Varying a nanobody against a glutathione-dependent formaldehyde-activating protein

The target is a glutathione-dependent formaldehyde-activating protein from Hyphomicrobiales, or possibly one domain of it: MAAGERISGKCLCEAVTFEATLTDGAMHVCHCSMCRRWTGGMLTYLSVDVGSLDLRGDALSVYRSSEWGERGFCARCGSSLFWRAADGSSADVSAQAVDDSGRFPFASEIFIDDKPGNYAFANETRKVTGEEFMAKAQESHAGG

The binder is a nanobody of 112 residues, which starts as: EVQLVESGGGLVQAGGSLRLSCVASGITISDDIMAWYRQPPGNERDWVATIYKDSPQYADSVKGRFTVSRDNAKNTLYLQMNSLEPEDTATYYCWDLDDDIWGQGTLVTVSS

In silico complex, binder last:
């Protein structure tokens, strides 16, 4: 199944690589202000099993960007590579760090209420506010 | 009981057409993100097409040849496959992203 597939990715200079197991088979976009400032755009991401995230390379650097999460990037080339919950509960990798990223359907845009008004994707996607996203994440953890 | 059941697979010559169906029971798919995937023999499962509302998306390898659609009255997802090539040989699966439910698959074999 697409969840459970192993994927690999790398930074622009290839000094940092990762492997991980998908928890869902779709690409999503985060419009929150931290993701926009961090990437210079928005974060296109794939959700992965945090315990499966195998990171390699001496250039890997991690920045604790909030009480809730940390961001991994390549210190040599600056590529944004992953976000990981500080409590170890979840992780997301940059979809653009994965080869052939067009093989993933584009399913949703989260934190749509934080998106600047001067652009939009042409795709029709499910749009999720920050509050809606956080409520669904808590529901999944409570159910599981 | 919730399930997705694919049908319409079979043997077809290159250049031919097939229409796959995925019938949902136990859930209503009209508001869901629905997709087709395929698994070629001995390979990983590849995304083929997705539809949300009336908006389809296609993998580059099938764009222009395949059409995804749904009939909400029949609670059914379709994949129209035209100009089939041997490389399209695979087991085709439908997927409900919102409920994270897969069908059992239907085999398509394209002979040269």
């Amino acid at each position: 199944m697409a969840a459970g597939e192993r994927i690999s990715g790398k930074c622009l200079c290839e000094a940092v690589t990762f492997e991980a197991t998908l928890t869902d088979g779709a690409m999503h976009v985060c419009h929150c202000s931290m993701c926009r400032r961090w990437t210079g755009g928005m974060l296109t991401y794939l959700s992965v099993d945090v315990g499966s995230l195998d990171l390699r390379g001496d250039a890997l650097s991690v920045y604790r960007s909030s009480e809730w999460g940390e961001r991994g990037f390549c210190a040599r080339c600056g590529s944004s590579l992953f976000w990981r919950a500080a409590d170890g509960s979840s992780a997301d990798v940059s979809a653009q760090a994965v080869d052939d990223s067009g093989r993933f359907p584009f399913a949703s845009e989260i934190f749509i209420d934080d998106k600047p008004g001067n652009y939009a994707f042409a795709n029709e996607t499910r749009k999720v506010t920050g509050e809606e996203f956080m409520a669904k994440a808590q529901e999944s953890h409570a159910g599981g | 009981e919730v399930q997705l059941v694919e049908s319409g697979g079979g043997l077809v010559q290159a250049g031919g057409s097939l229409r796959l169906s995925c019938v949902a029971s136990g859930i209503t798919i009209s508001d869901d993100i629905m997709a087709w995937y395929r698994q070629p023999p001995g390979n990983e499962r590849d995304w083929v097409a997705t539809i949300y509302k009336d908006s389809p998306q296609y993998a580059d390898s099938v764009k222009g040849r395949f059409t995804v659609s749904r009939d909400n009255a029949k609670n059914t997802l379709y994949l129209q496959m035209n100009s089939l090539e041997p490389e399209d040989t695979a087991t085709y699966y439908c997927w409900d992203l919102d409920d994270d439910i897969w069908g059992q698959g239907t085999l398509v074999t394209v002979s040269s």

The site takes in the target's N-terminus, its loop residue Gly25, and the stretches from Arg103 to Ala107 and from Glu124 to Arg126. Both chains are numbered sequentially, so nanobody positions do not follow an antibody numbering scheme. All structures and binding changes here are a model's predictions, not measurements. Each variant is built on and compared with the baseline, the best design up to that point.

True or false: D54K with P56L, both in CDR2, weakens predicted binding. True, and the starting design remains the baseline. Neither the binder's Asp54 nor its Pro56 holds a steady contact with the target. The new Lys54 only grazes the target's Glu124, and Leu56 makes no lasting contact. Elsewhere, the binder's Tyr37 reaches the target's Met1, while its Lys53 loses a salt bridge to Glu124. Replacing a rigid proline or reversing a charge may disturb the loop, but the two effects cannot be separated.

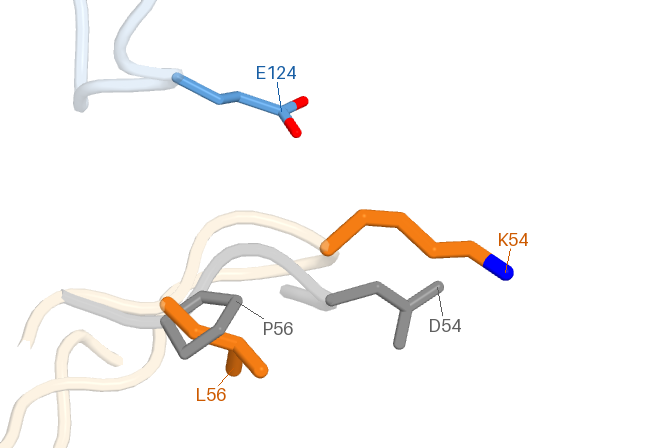
D54K and P56L near Glu124, with old side chains in gray, new ones in orange and target residues in blue. In every panel, a dashed line is a polar contact in that particular model; the text follows the consensus of the predictions, so the two can differ.

For predicted binding, is the S30K variant an upgrade or a downgrade? Neither, so the baseline stays. Position 30, in CDR1, has no stable contact with the target as serine or as lysine, which probably leaves the added charge without a partner. The binder's Lys53 stops resting against the target's Glu124, at no evident cost.

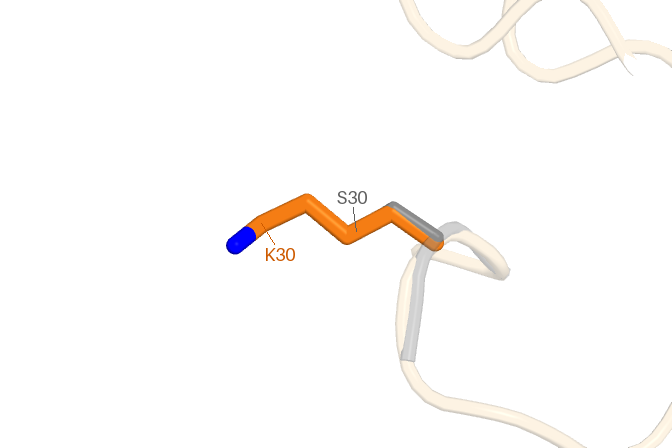
S30K, with no target residue close enough to draw.

Suppose someone swaps in Y52H, in CDR2. Would that improve predicted binding? No, it is a large downgrade and is dropped. The binder's Tyr52 lies against the target's Glu124, Thr125 and Arg126, and with histidine the model cannot settle on a reliable complex. The smaller, more polar ring probably makes a poor cover for the backbone and the nonpolar stems of these side chains.

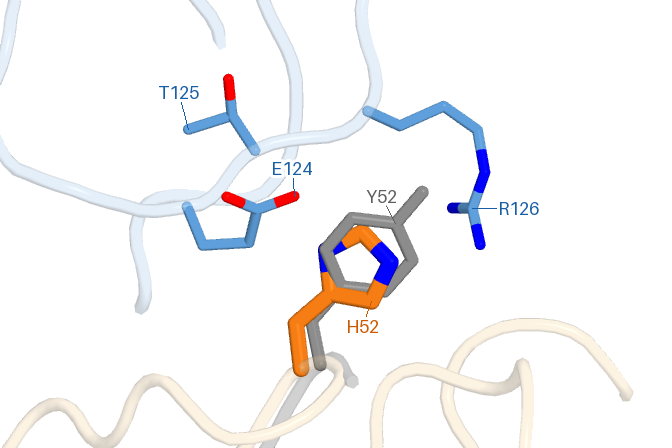
Y52H beside the target's Glu124, Thr125 and Arg126.

In the model, does I33W with K53T tighten or loosen the complex? It loosens it greatly, and both mutations are discarded. In the baseline, Ile33 of CDR1 sits against the target's Ala107 and Arg126, and Lys53 of CDR2 forms a salt bridge with the target's Glu124. The variant has no dependable placement on the target. Tryptophan may be too bulky, and threonine cannot form a salt bridge, but either or both could be responsible.

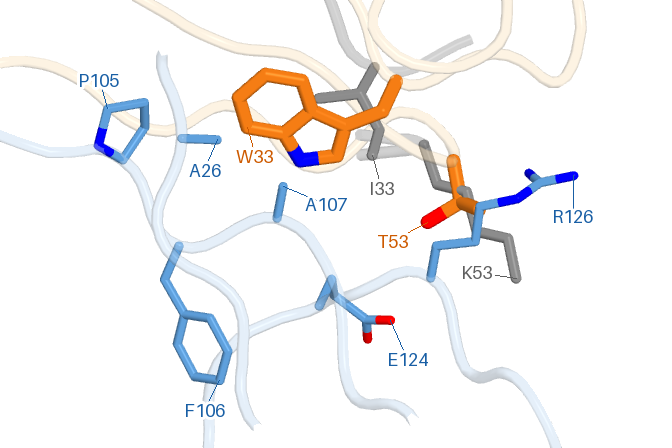
I33W and K53T, with target residues including Ala107, Glu124 and Arg126.

True or false: K53H weakens predicted binding. False; it hardly shifts, and Lys53 stays. The binder's His53 still leans on the target's Glu124, with a hydrogen bond replacing the salt bridge, and the binder's Ser55 gains a hydrogen bond to the backbone of Glu124. The salt bridge therefore seems dispensable, at least when other polar contacts stand in for it.

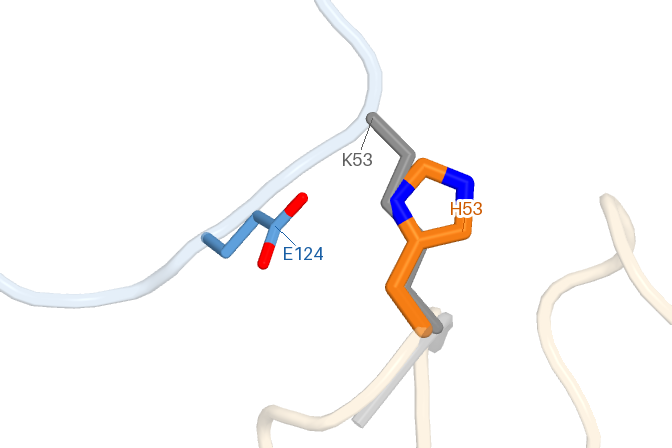
K53H next to the target's Glu124.

Is W95V, in CDR3, a predicted upgrade or a downgrade? A large upgrade, and this variant becomes the baseline. The binder's Trp95 rests on the target's Gly25, whereas the much smaller Val95 has no steady contact. The binder's framework residue Arg45 gains a backbone-to-backbone hydrogen bond with the target's Met1, while its Ile33 loses touch with the target's Arg126. One inference is that the bulky ring keeps the partners from settling together, so a residue in contact is not necessarily helping.

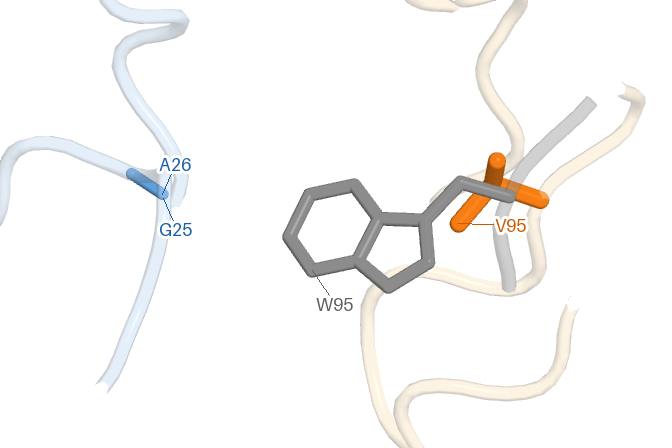
W95V near the target's Gly25 and Ala26.

Suppose D32I in CDR1 and D98Q in CDR3 go in together. Would predicted binding improve? No, this is a downgrade, and neither is kept. The binder's Asp98 forms a salt bridge with the target's Arg126, which neutral Gln98 only brushes. Asp32 is in faint contact with that arginine, and Ile32 has no steady contact at all. The binder's Asp31 also loses its backbone hydrogen bond to Arg126. Stripping negative charge from around the arginine is a plausible cause, though neither mutation can be singled out.

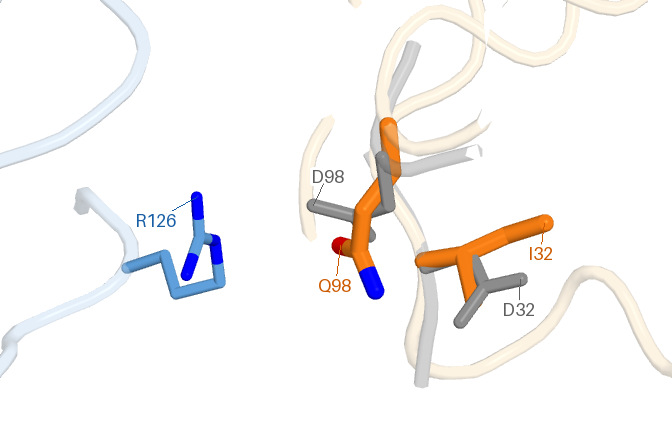
D32I and D98Q around the target's Arg126.

Does I33L with S55T tighten or loosen the modelled complex? It loosens it considerably, and the baseline holds. Like the residues they replace, Leu33 in CDR1 touches the target's Ala107 and Thr55 in CDR2 touches its Glu124. The binder's Thr50 gains contact with the target's Pro105, and its Glu44 loses contact with the target's Glu5. These small differences do not explain so large a drop from two conservative mutations.

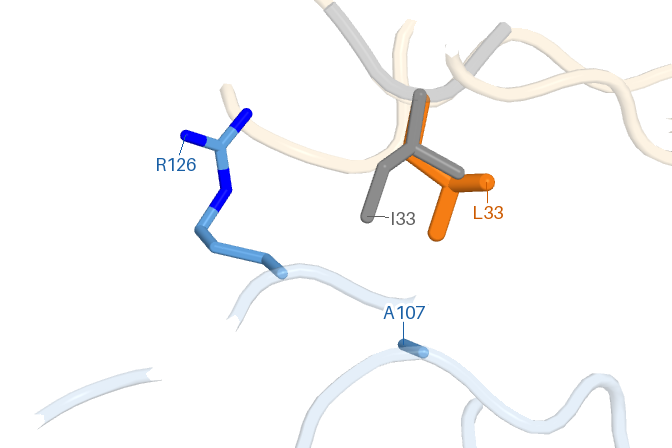
I33L beside the target's Ala107 and Arg126.

True or false: Y52F with D98E weakens predicted binding. False, it strengthens it, and both join Val95 in the baseline. The binder's Phe52 covers the target's Glu124, Thr125 and Arg126 as tyrosine does, so the hydroxyl appears unnecessary. Its Glu98 keeps the salt bridge to Arg126 with a side chain one carbon longer. A more hydrophobic ring or a more comfortable reach could help, but the unchanged contacts do not show which mutation earns the gain.

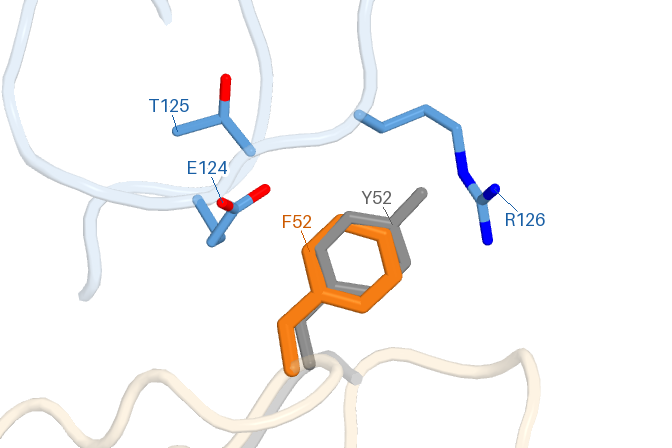
Y52F against the target's Glu124, Thr125 and Arg126.

For predicted binding, is T50V, in CDR2, an upgrade or a downgrade? A steep downgrade, so Thr50 stays. The binder's threonine only skims the target's Pro105, yet with valine the model finds no trustworthy arrangement of the pair. Valine is nearly the same shape but has a methyl in place of the hydroxyl. That hydroxyl may support the binder's own structure, since the slight target contact does not account for the result.

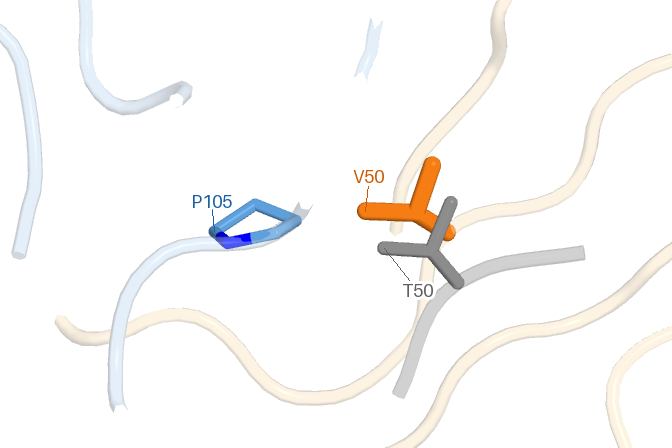
T50V near the target's Pro105.

Suppose someone introduces S55N and E98Q. Would that be a predicted upgrade? No, it is a large downgrade, and both are set aside. The binder's Asn55 keeps the serine's contact with the target's Glu124 and extends to its Asn123. Gln98 lies against the target's Arg126 and hydrogen-bonds to it, but the salt bridge is gone. As in the earlier Gln98 variant, losing the charge may be costly, though again a second mutation could share the blame.

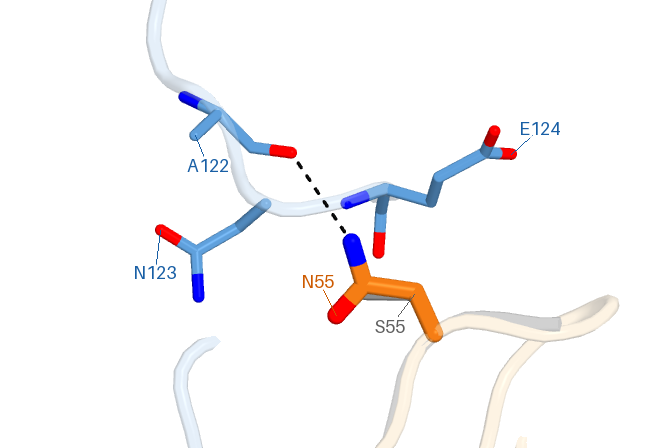
S55N beside the target's Ala122, Asn123 and Glu124.

In the model, does F52L tighten or loosen the complex? It loosens it, and Phe52 is retained. The binder's Leu52 still meets the target's Glu124, Thr125 and Arg126, so the difference probably lies in the quality of the fit. Leucine is hydrophobic but lacks the broad, flat face that an aromatic ring can lay along a backbone or an arginine.

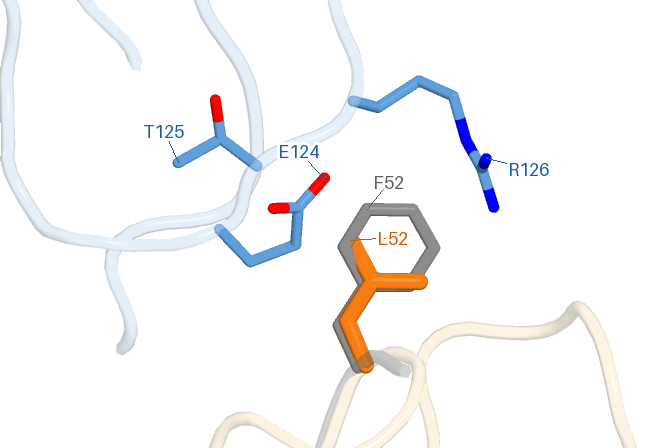
F52L with the target's Glu124, Thr125 and Arg126.

True or false: Q57G, in CDR2, weakens predicted binding. True, by a wide margin, and the baseline is unchanged. The binder's Gln57 presses against the target's Phe106 and hydrogen-bonds to its backbone. Glycine loses both interactions and comes only into marginal contact with the target's Arg103 and Pro105. The nanobody shifts position, and its Arg45 loses a backbone hydrogen bond to the target's Glu5. This suggests that the glutamine helps hold the whole binder in register.

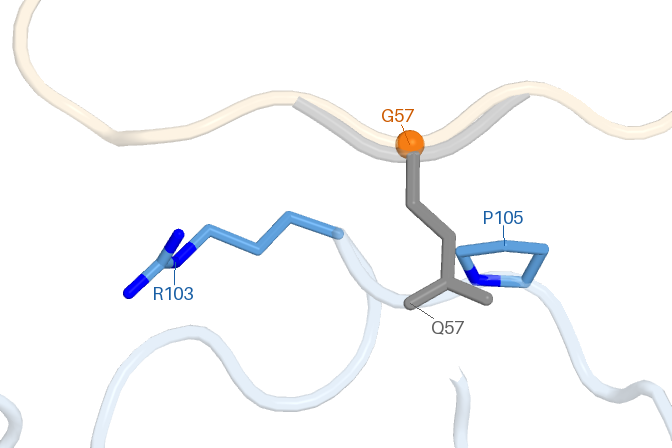
Q57G near the target's Arg103 and Pro105, with the old binder laid onto the new pose.

Is the variant with F52H and S55R a predicted upgrade or a downgrade? A severe downgrade, and it is not adopted. The baseline's Phe52 spans the target's Glu124 to Arg126 and its Ser55 touches Glu124, but the variant cannot be placed with confidence. Arginine could in principle pair with that glutamate, yet it brings no rescue. Histidine at 52 has already been very damaging alone, so little can be concluded about Arg55.

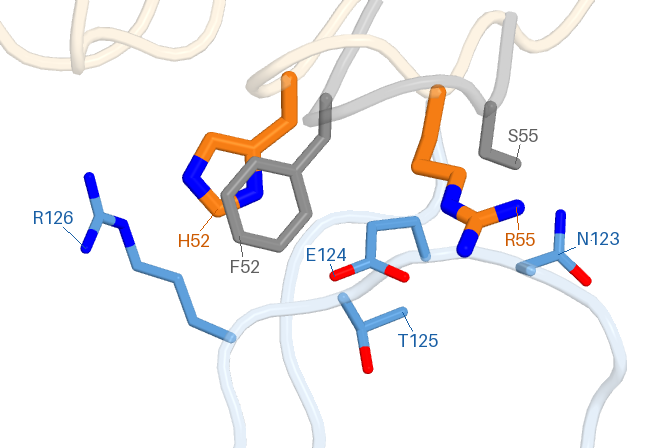
F52H and S55R along the target's Asn123, Glu124, Thr125 and Arg126.

Suppose someone swaps in S30E. Would predicted binding improve? No, it is more of a wash, and Ser30 remains. The binder's Glu30, like serine and lysine there, makes no sustained contact with the target. With either charge tolerated, this position appears to lie outside the working interface.

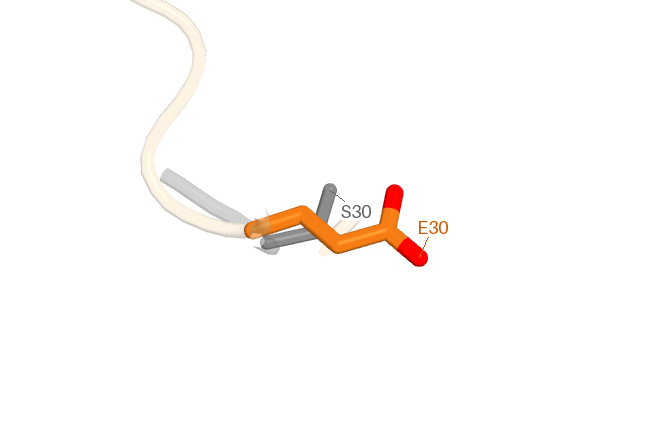
S30E, with no target residue near enough to be shown.

Does T50D tighten or loosen the modelled complex? It loosens it sharply and is dropped. In place of the binder's Thr50 and its light touch on the target's Pro105, aspartate leaves no credible docked structure. A charge may be hard to accommodate beside the nonpolar proline. Since valine also fares badly, the position seems to need something small and polar but neutral.

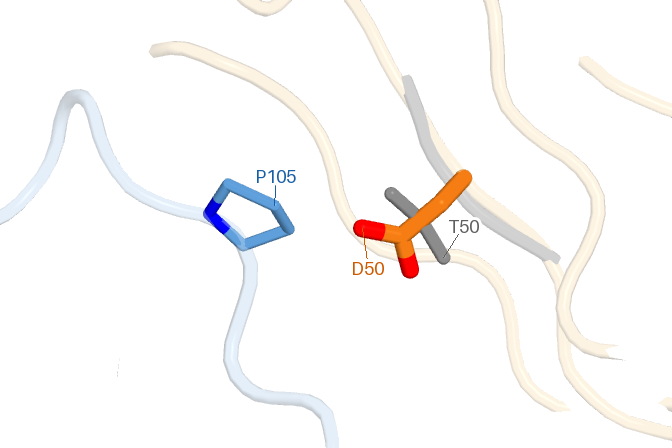
T50D near the target's Pro105, with the variant laid onto the earlier design's pose.

True or false: F52G weakens predicted binding. True, and heavily, so Phe52 stays. Glycine removes the binder side chain that covers the target's Glu124, Thr125 and Arg126, and the model no longer places the nanobody reliably. Together with the leucine and histidine results, this points to a need for a large, mostly nonpolar ring.

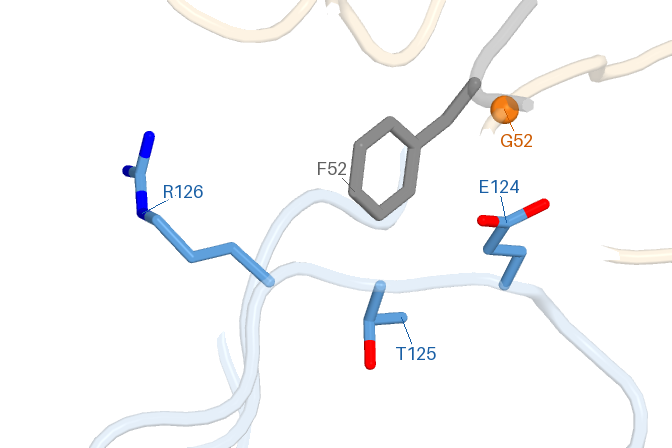
F52G beside the target's Glu124, Thr125 and Arg126.

The best design overall carries Y52F, W95V and D98E, and its confidently modelled interface is predicted to bind far better than the starting one: EVQLVESGGGLVQAGGSLRLSCVASGITISDDIMAWYRQPPGNERDWVATIFKDSPQYADSVKGRFTVSRDNAKNTLYLQMNSLEPEDTATYYCVDLEDDIWGQGTLVTVSS

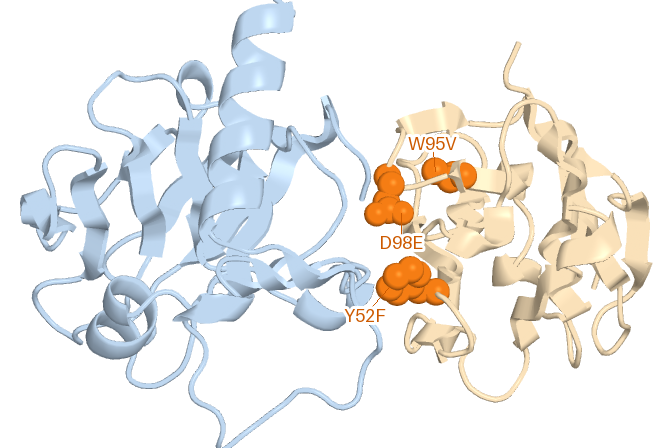
The final complex, with the target in pale blue, the binder in pale orange and the side chains that differ from the start as orange spheres.

The predictions favor a binder that grips the target's Glu124 to Arg126 stretch with a phenylalanine or tyrosine ring at 52 and offers Arg126 an acidic partner at 98. Phe52 with Glu98 is the best pairing tried, although the case for the acid rests on double mutations. They also favor Gln57 to hold the target's Phe106, the neutral hydroxyl of Thr50 near its Pro105, and compact valine rather than tryptophan at 95. In the final model, the binder's Trp47 lies along the target's Arg103 to Pro105, and its Arg45 holds the target's N-terminus with hydrogen bonds and a salt bridge to Glu5, though neither residue is varied.

The predictions argue against histidine, leucine or glycine at 52, valine or aspartate at 50, and glycine at 57. Ile33 and Ser55 are safest left alone, although their replacements fare poorly only in combinations and are never tested singly. There is more freedom at 53, which accepts histidine, and at 30, which accepts either charge.